# Substitutions in a minibinder against the ribonuclease P protein

The starting design was a 79-residue helical minibinder that sat with its third and fourth helices against the ribonuclease P protein component from Pseudomonadota. All structures and effects described here were computed, not measured, with each variant judged at its predicted interface.

Target sequence: MQRLKTHSQFQAVLAGQRIASTAHFVLHLRGLTDIGLRPASQHAQAPGLDAAPSASPRESVMGAMVPKRWAKRAVTRNMIKRQIYSVGAMAASALPCAAYVVRLRSGFDRAHFVSATSVVLKRQVRQELVALFAHAQSHQTDRTPAVASRA

Starting design: LRRELRRLLRAQRPILTPAERREAREVAALARRASDDRVEFVLSILRFNASRGRGRSPEVARRLFAEAMRGALRVLRAQ

The two are predicted to dock like this:
Amino acid sequence: MQRLKTHSQFQAVLAGQRIASTAHFVLHLRGLTDIGLRPASQHAQAPGLDAAPSASPRESVMGAMVPKRWAKRAVTRNMIKRQIYSVGAMAASALPCAAYVVRLRSGFDRAHFVSATSVVLKRQVRQELVALFAHAQSHQTDRTPAVASRA
Amino acid sequence: LRRELRRLLRAQRPILTPAERREAREVAALARRASDDRVEFVLSILRFNASRGRGRSPEVARRLFAEAMRGALRVLRAQ
Repeated sequence: MQRLKTHSQFQAVLAGQRIASTAHFVLHLRGLTDIGLRPASQHAQAPGLDAAPSASPRESVMGAMVPKRWAKRAVTRNMIKRQIYSVGAMAASALPCAAYVVRLRSGFDRAHFVSATSVVLKRQVRQELVALFAHAQSHQTDRTPAVASRA
Repeated sequence: LRRELRRLLRAQRPILTPAERREAREVAALARRASDDRVEFVLSILRFNASRGRGRSPEVARRLFAEAMRGALRVLRAQ
């Protein structure tokens, strides 16, 4: 799974479809061509040997947006990003090849995870992300985002 | 986890086609060798989609769960 690299890529995906949400996360989806990435090659129309080792990303791309206002400690933000990418990589096999952004949209209850409950917070984050992607999988399993321009 | 997964798959079997019942058996078989993280994820997507089918026609419920099983197979086969 590749990661989004530029601010404009993030903004393009955020302008796309919201396909799932939980209490603390939103999942956005956008077509790879809509964010300036190469589409899957159309040259495979002919049944020739497409033997060149394709460097084209046929994989999904994913970004994590974890604003400081919702997670003030860097260790917390890094943990959430790691969970986003870990669960997202696992879920990608069940999702369309597209660009995704998972966005933290609210803070977790500080009273419940201040110190000795960091394991509890990590578990909460992971459970929500699993639910987020499970919801997304049901929504998008057969969709091609693609070719609205052709109608 | 795996007992819950098998229980869920068994509960859905009556609305599935024979081909989809074979896929459900494959999900259970692959889950025996999969990590707990993968089994937990697969169980979550199957539970969620079984819940979406509740109160719907059997054909809608079947389609939702069968699509979820195909996603589950992709997750389990990826490792």

Binder helix 3 supplied most of the interface. Its Asp37 formed a salt bridge with target Arg126, and its Arg38 lay against target Met90. Binder Phe41 covered a hydrophobic patch of target Met90, Ala91, Val130 and Phe133. Further along, binder Ile45 met target Ala134, binder Phe48 rested on target Ala134, His135 and Ser138, and binder Arg52 hydrogen-bonded to that serine. From helix 4, binder Arg74 reached target Ser93, while binder Glu67 lay near the similarly charged target Asp142.

Each round tested one binder substitution against the baseline, meaning the best design up to that point.

## 1. Asn49→Tyr

Predicted affinity fell with Asn49→Tyr in helix 3. The asparagine had only grazed target Gln137 and Ser138, and the tyrosine variant could not be placed reliably on the target. The large ring may have been hard to accommodate, but there were no dependable contacts to confirm this.

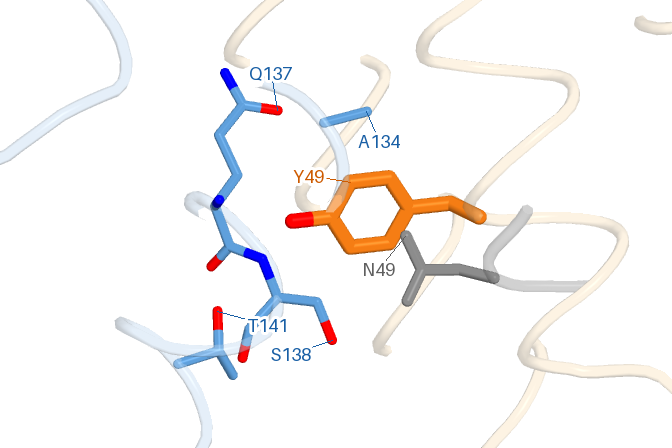
Binder Asn49→Tyr is shown with the old side chain in gray, the new one in orange, and target Ala134, Gln137, Ser138 and Thr141 in blue. These views use one predicted model apiece and draw its polar contacts as dashes; only those that persist from model to model count as bonds in the text.

## 2. Arg74→Ser

Arg74→Ser in helix 4 left predicted affinity about the same, and the baseline stood. Arginine had hydrogen-bonded to the backbone of target Ser93. Serine still lay against that residue and bonded to it through the binder's own backbone, suggesting that the long side chain was dispensable.

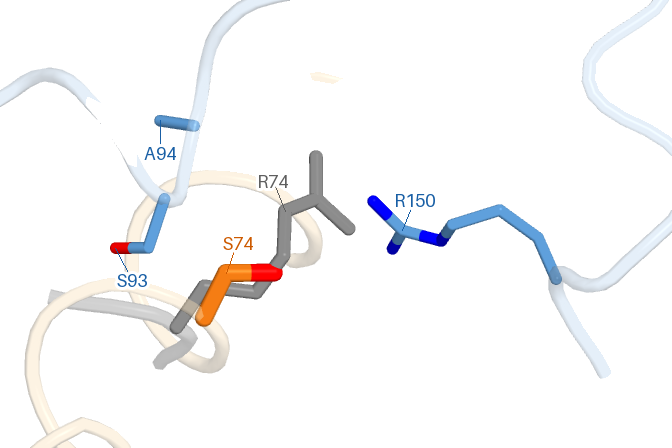
Binder Arg74→Ser is shown with target Ser93, Ala94 and Arg150.

## 3. Asp37→Glu

With Asp37→Glu in helix 3, predicted affinity held steady, and aspartate was retained. The longer acid lost the salt bridge to target Arg126 and only brushed that residue and target Met90. The bridge therefore seemed to contribute little on balance.

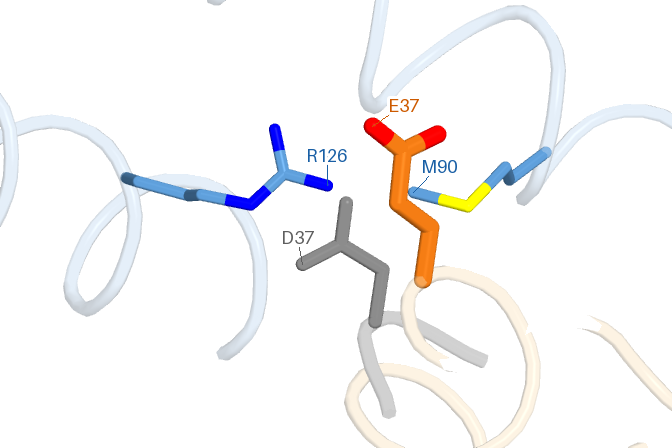
Binder Asp37→Glu appears beside target Met90 and Arg126.

## 4. Asn49→His

Asn49→His made no appreciable difference to predicted affinity and was not adopted. Histidine settled against target Ser138, which asparagine had only skimmed. Taken with round 1, this suggested room for a small ring but not for one as large as tyrosine's.

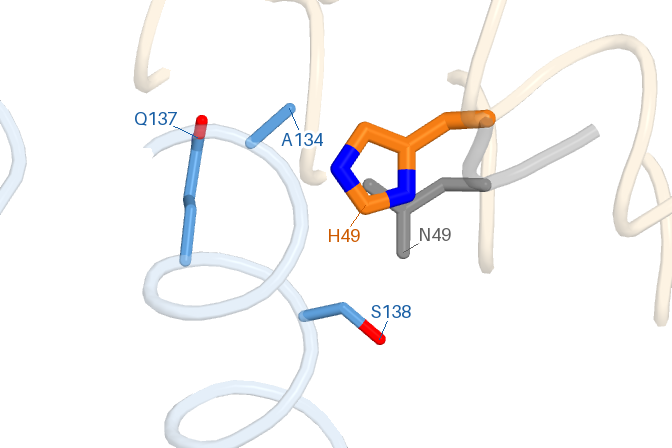
Target Ala134, Gln137 and Ser138 are drawn with binder Asn49→His.

## 5. Ile45→Arg

Ile45→Arg in helix 3 made predicted affinity fall. Isoleucine had rested on target Ala134, whereas the arginine variant had no trustworthy bound arrangement. A long, charged side chain was probably a poor partner for this small nonpolar surface.

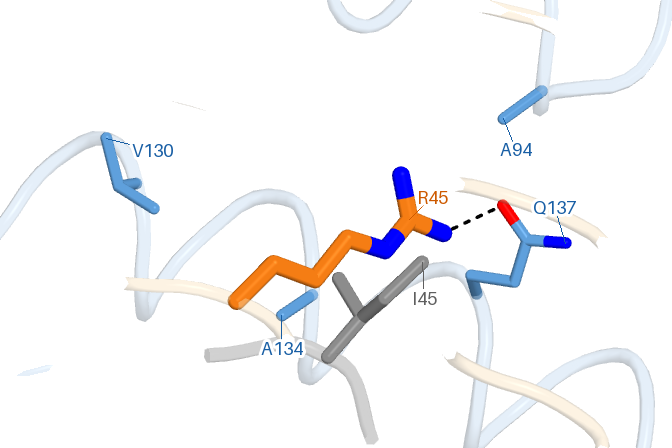
Binder Ile45→Arg is shown with target Ala94, Val130, Ala134 and Gln137.

## 6. Ser44→Ala

Predicted affinity rose with Ser44→Ala in helix 3, and this variant became the baseline. Both side chains made only glancing contact with target Val130 and Ala134, so the contacts did not explain the gain. Alanine may have helped by favoring the helix or by removing a hydroxyl from nonpolar surroundings.

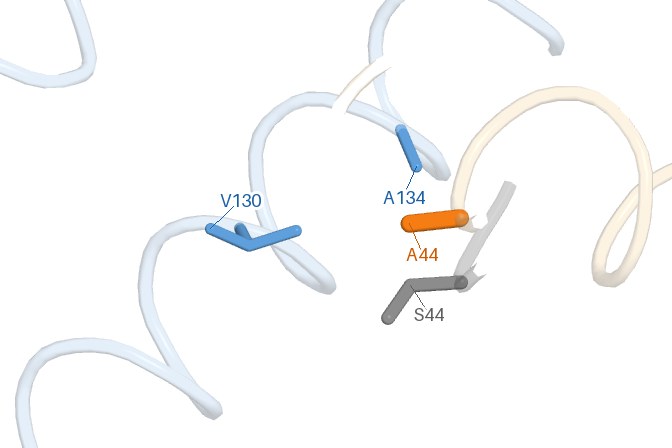
Binder Ser44→Ala appears beside target Val130 and Ala134.

## 7. Phe41→Leu

Phe41→Leu in helix 3 brought a large rise in predicted affinity and was carried forward. Leucine stayed on target Met90 and Ala91 but gave up the ring's contacts with target Val130 and Phe133. Meanwhile, binder Asp37 gained packing against target Arg126, and binder Ile45 reached target Gln137. The smaller hydrophobic side chain plausibly let the helix seat better on either side.

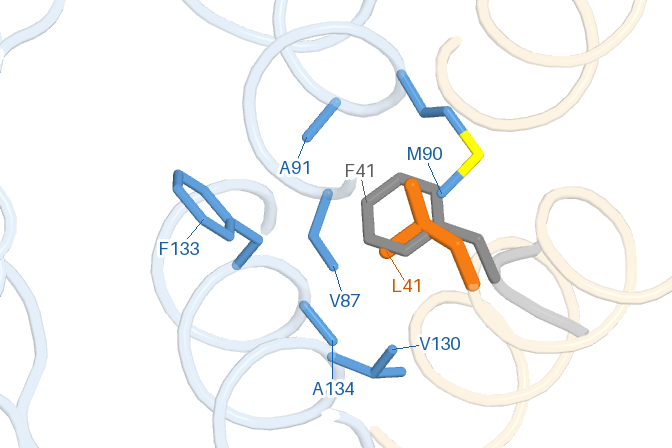
Binder Phe41→Leu is shown among target Met90, Ala91, Val130 and Phe133.

## 8. Leu41→Tyr

Predicted affinity fell sharply with Leu41→Tyr. Tyrosine kept leucine's partners, added target Val130, Phe133 and Ala134, and hydrogen-bonded to target Gln137. Binder Asn49 switched its own hydrogen bond from that glutamine to target Ser138. As with phenylalanine, an aromatic ring touched more of the target yet fared worse than leucine, perhaps through crowding.

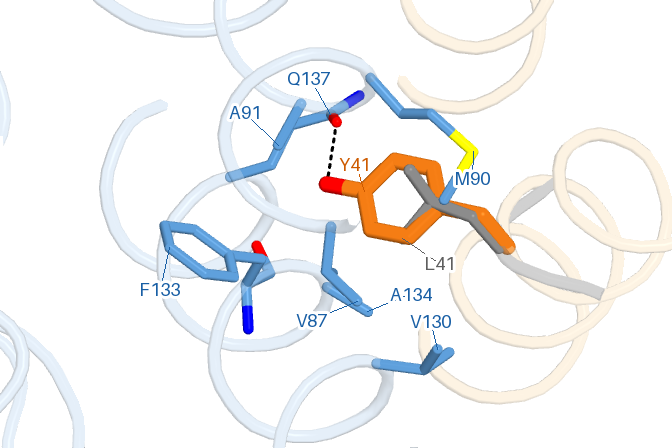
Binder Leu41→Tyr is drawn with target Met90, Ala91, Val130, Phe133, Ala134 and Gln137.

## 9. Asp37→Trp

Asp37→Trp caused a steep fall in predicted affinity. Tryptophan remained against target Met90 and Arg126 and spread onto target Gln83, Ser86 and Val87. The salt bridge disappeared, and binder Glu67 left target Thr141. Since glutamate had lost the bridge harmlessly, bulk was the likelier cause.

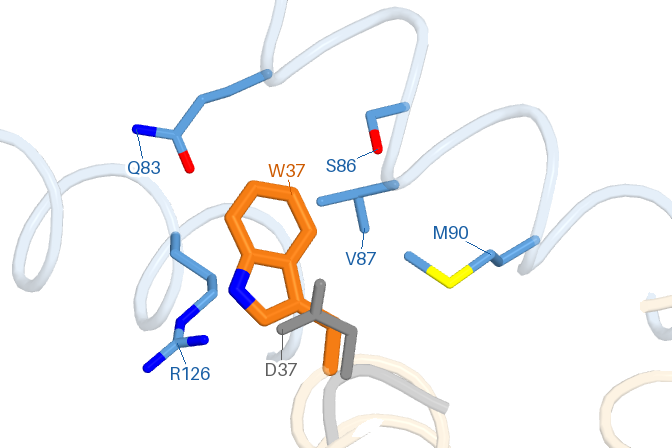
Binder Asp37→Trp appears with target Gln83, Ser86, Val87, Met90 and Arg126.

## 10. Arg52→Tyr

After Arg52→Tyr in helix 3, predicted affinity fell a long way. Tyrosine preserved arginine's packing against target Ser138 and hydrogen-bonded to target Asp142, which also gained a salt bridge from binder Arg56. Further back along the helix, binder Glu40 lost its salt bridge to target Arg126. This exchange did not clearly account for so large a fall.

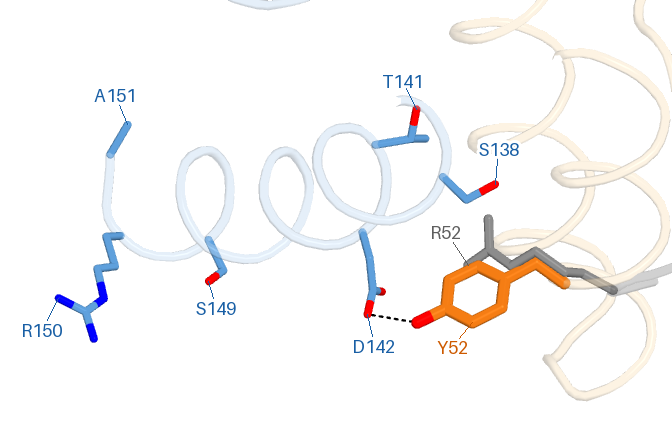
Binder Arg52→Tyr is shown near target Ser138, Thr141 and Asp142.

## 11. Asp37→Val

Predicted affinity was essentially unchanged by Asp37→Val, so the baseline kept aspartate. Valine lay against target Met90 and Arg126 without the salt bridge, while binder Leu41 reached target Val130 and binder Arg52 bonded to the backbone of target Ser138. Modest size appeared to matter more than charge here.

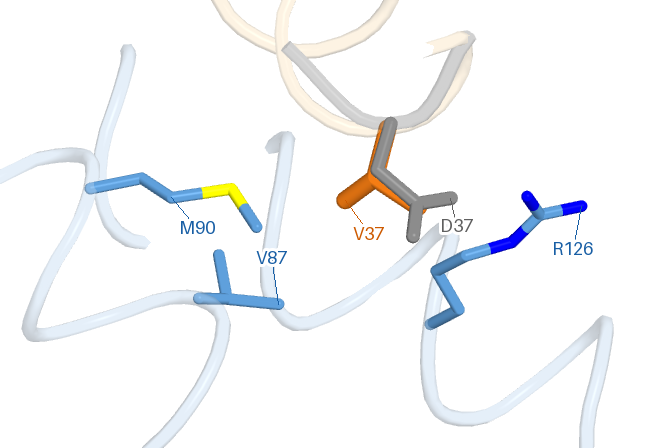
Target Val87, Met90 and Arg126 are drawn with binder Asp37→Val.

## 12. Ser51→Trp

Ser51→Trp in helix 3 left predicted affinity level and was not retained. Neither residue engaged the target consistently, so the added bulk presumably lay outside the interface.

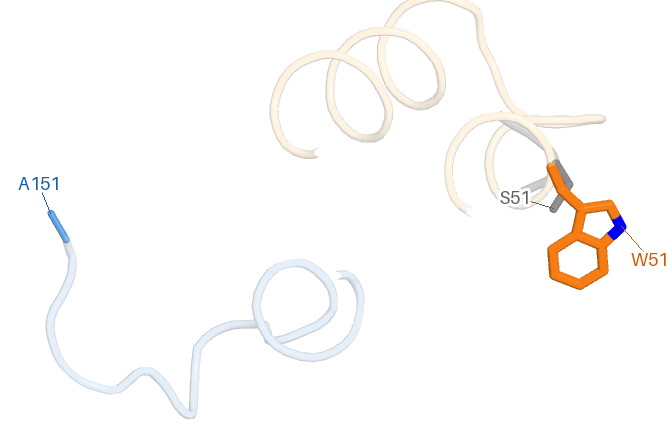
Binder Ser51→Trp is shown with target Ala151.

## 13. Arg52→Thr

With Arg52→Thr, predicted affinity fell. Arginine had leaned on target Ser138, but threonine found no lasting partner, and binder Asp37 lost its packing against target Arg126. With tyrosine also disfavored, the position seemed to benefit from arginine's combination of reach, flexibility and charge.

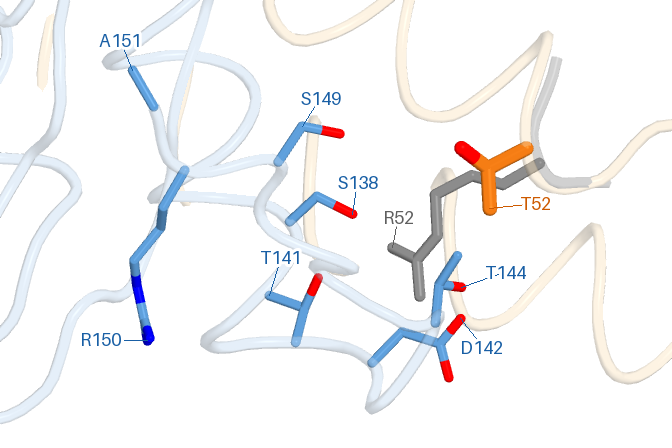
Binder Arg52→Thr appears with target Ser138, Thr141, Asp142 and Thr144.

## 14. Ile45→Lys

A large fall in predicted affinity followed Ile45→Lys. Lysine kept isoleucine's contact with target Ala134 but lost target Gln137. The binder shifted, and its Phe48 and Arg52 no longer rested on target Ser138. As in round 5, the likely difficulty was a charge placed where nonpolar packing was needed.

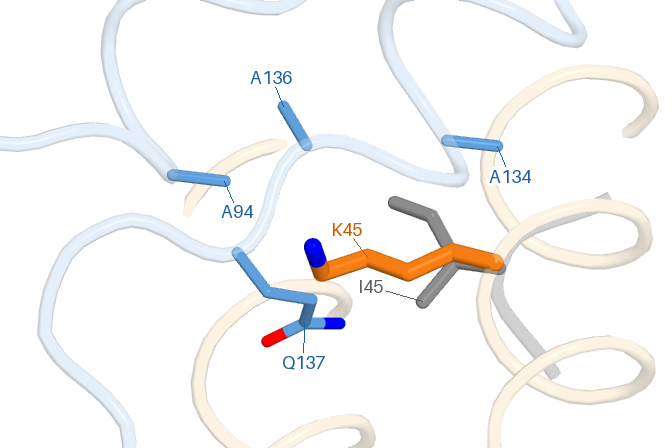
Binder Ile45→Lys is drawn with target Ala94, Ala134, Ala136 and Gln137.

## 15. Arg74→Glu

Predicted affinity stayed about the same with Arg74→Glu, and arginine remained. Like serine earlier, glutamate bonded to target Ser93 through the binder backbone, and it lay against both that residue and target Ala94. Tolerance of a charge reversal suggested that this contact depended little on charge.

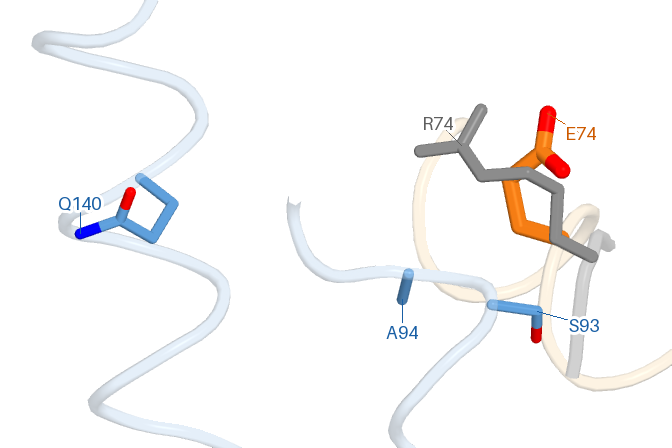
Binder Arg74→Glu is shown beside target Ser93, Ala94 and Gln140.

## 16. Glu67→His

Predicted affinity rose with Glu67→His in helix 4, which joined the baseline. Glutamate had rested on target Thr141. Histidine instead nestled against target Gln137, Ser138 and Gln140, with hydrogen bonds to the glutamine involving both side chains and backbones. Binder Arg74 gained target Ala94, although binder Asp37 lost packing against target Arg126 and binder Asn49 lost its bond to target Gln137. The new polar network probably outweighed these losses, and removing an acid near target Asp142 may also have helped.

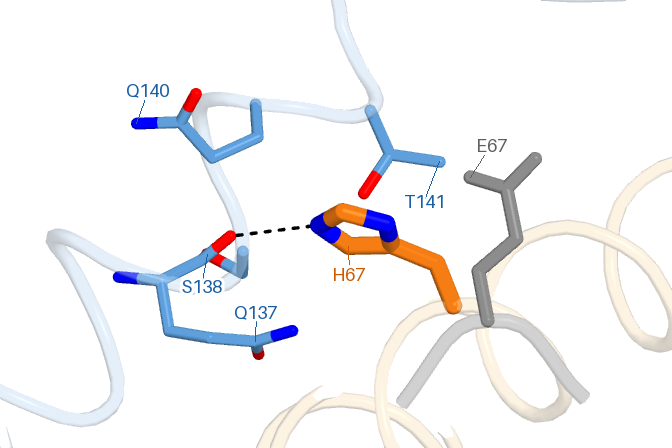
Binder Glu67→His appears with target Gln137, Ser138, Gln140 and Thr141.

## 17. Asp37→Trp

When Asp37→Trp was tested on the updated baseline, predicted affinity fell. Aspartate's contact with target Met90 and salt bridge to target Arg126 gave way to packing against both residues and target Val87. The broader coverage again seemed not to compensate for the ring's bulk.

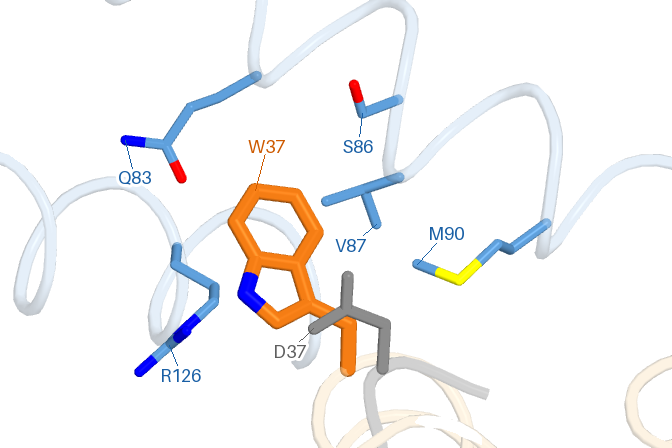
Target Gln83, Ser86, Val87, Met90 and Arg126 are drawn with binder Asp37→Trp.

## 18. Leu41→Ile

Leu41→Ile had no clear effect on predicted affinity, so leucine stayed. Isoleucine kept target Met90 and Ala91 and added target Val130, while the backbone of binder Arg74 lost its bond to target Ser93. The patch appeared to accept either aliphatic shape.

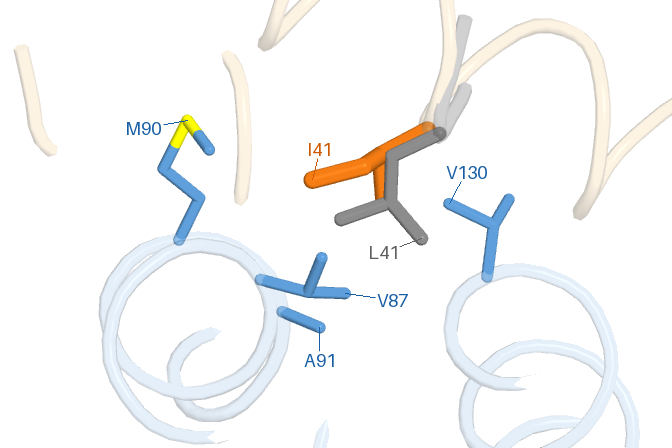
Binder Leu41→Ile is shown with target Val87, Met90, Ala91 and Val130.

## The final design and what the target favors

The best design combined Ser44→Ala, Phe41→Leu and Glu67→His. Its interface was modelled confidently, and its predicted affinity was far above that of the start.

Final design: LRRELRRLLRAQRPILTPAERREAREVAALARRASDDRVELVLAILRFNASRGRGRSPEVARRLFAHAMRGALRVLRAQ

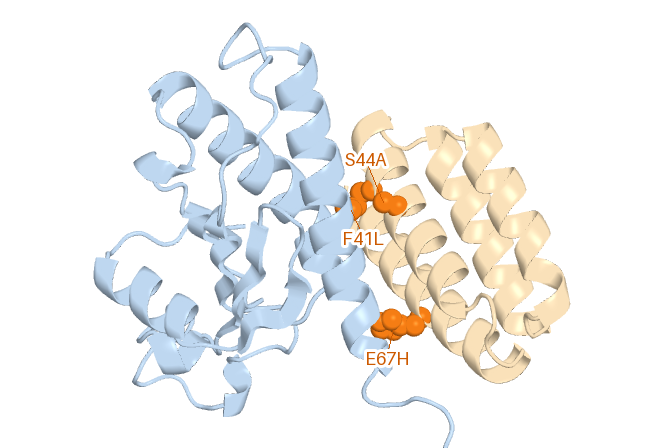
The whole final complex is shown with the target in pale blue, the binder in pale orange, and the side chains that differ from the start as orange spheres.

The predictions favored a binder helix with compact nonpolar side chains at its center: leucine or isoleucine at position 41 against target Met90 and Ala91, alanine at 44, and isoleucine at 45 against target Ala134 and Gln137. Beside this core, they favored binder Arg52 at target Ser138 and binder His67 hydrogen-bonded to target Gln137. Binder Arg38, Glu40 and Phe48 also contacted the target but were never varied.

Charge mattered little at binder positions 37 and 74, and position 51 tolerated bulk. The predictions disfavored aromatic rings at binder position 41, positive charge at 45, tryptophan at 37, tyrosine at 49, and tyrosine or threonine at 52. Larger side chains that touched more of the target repeatedly lowered predicted affinity, suggesting that fit counted for more than coverage.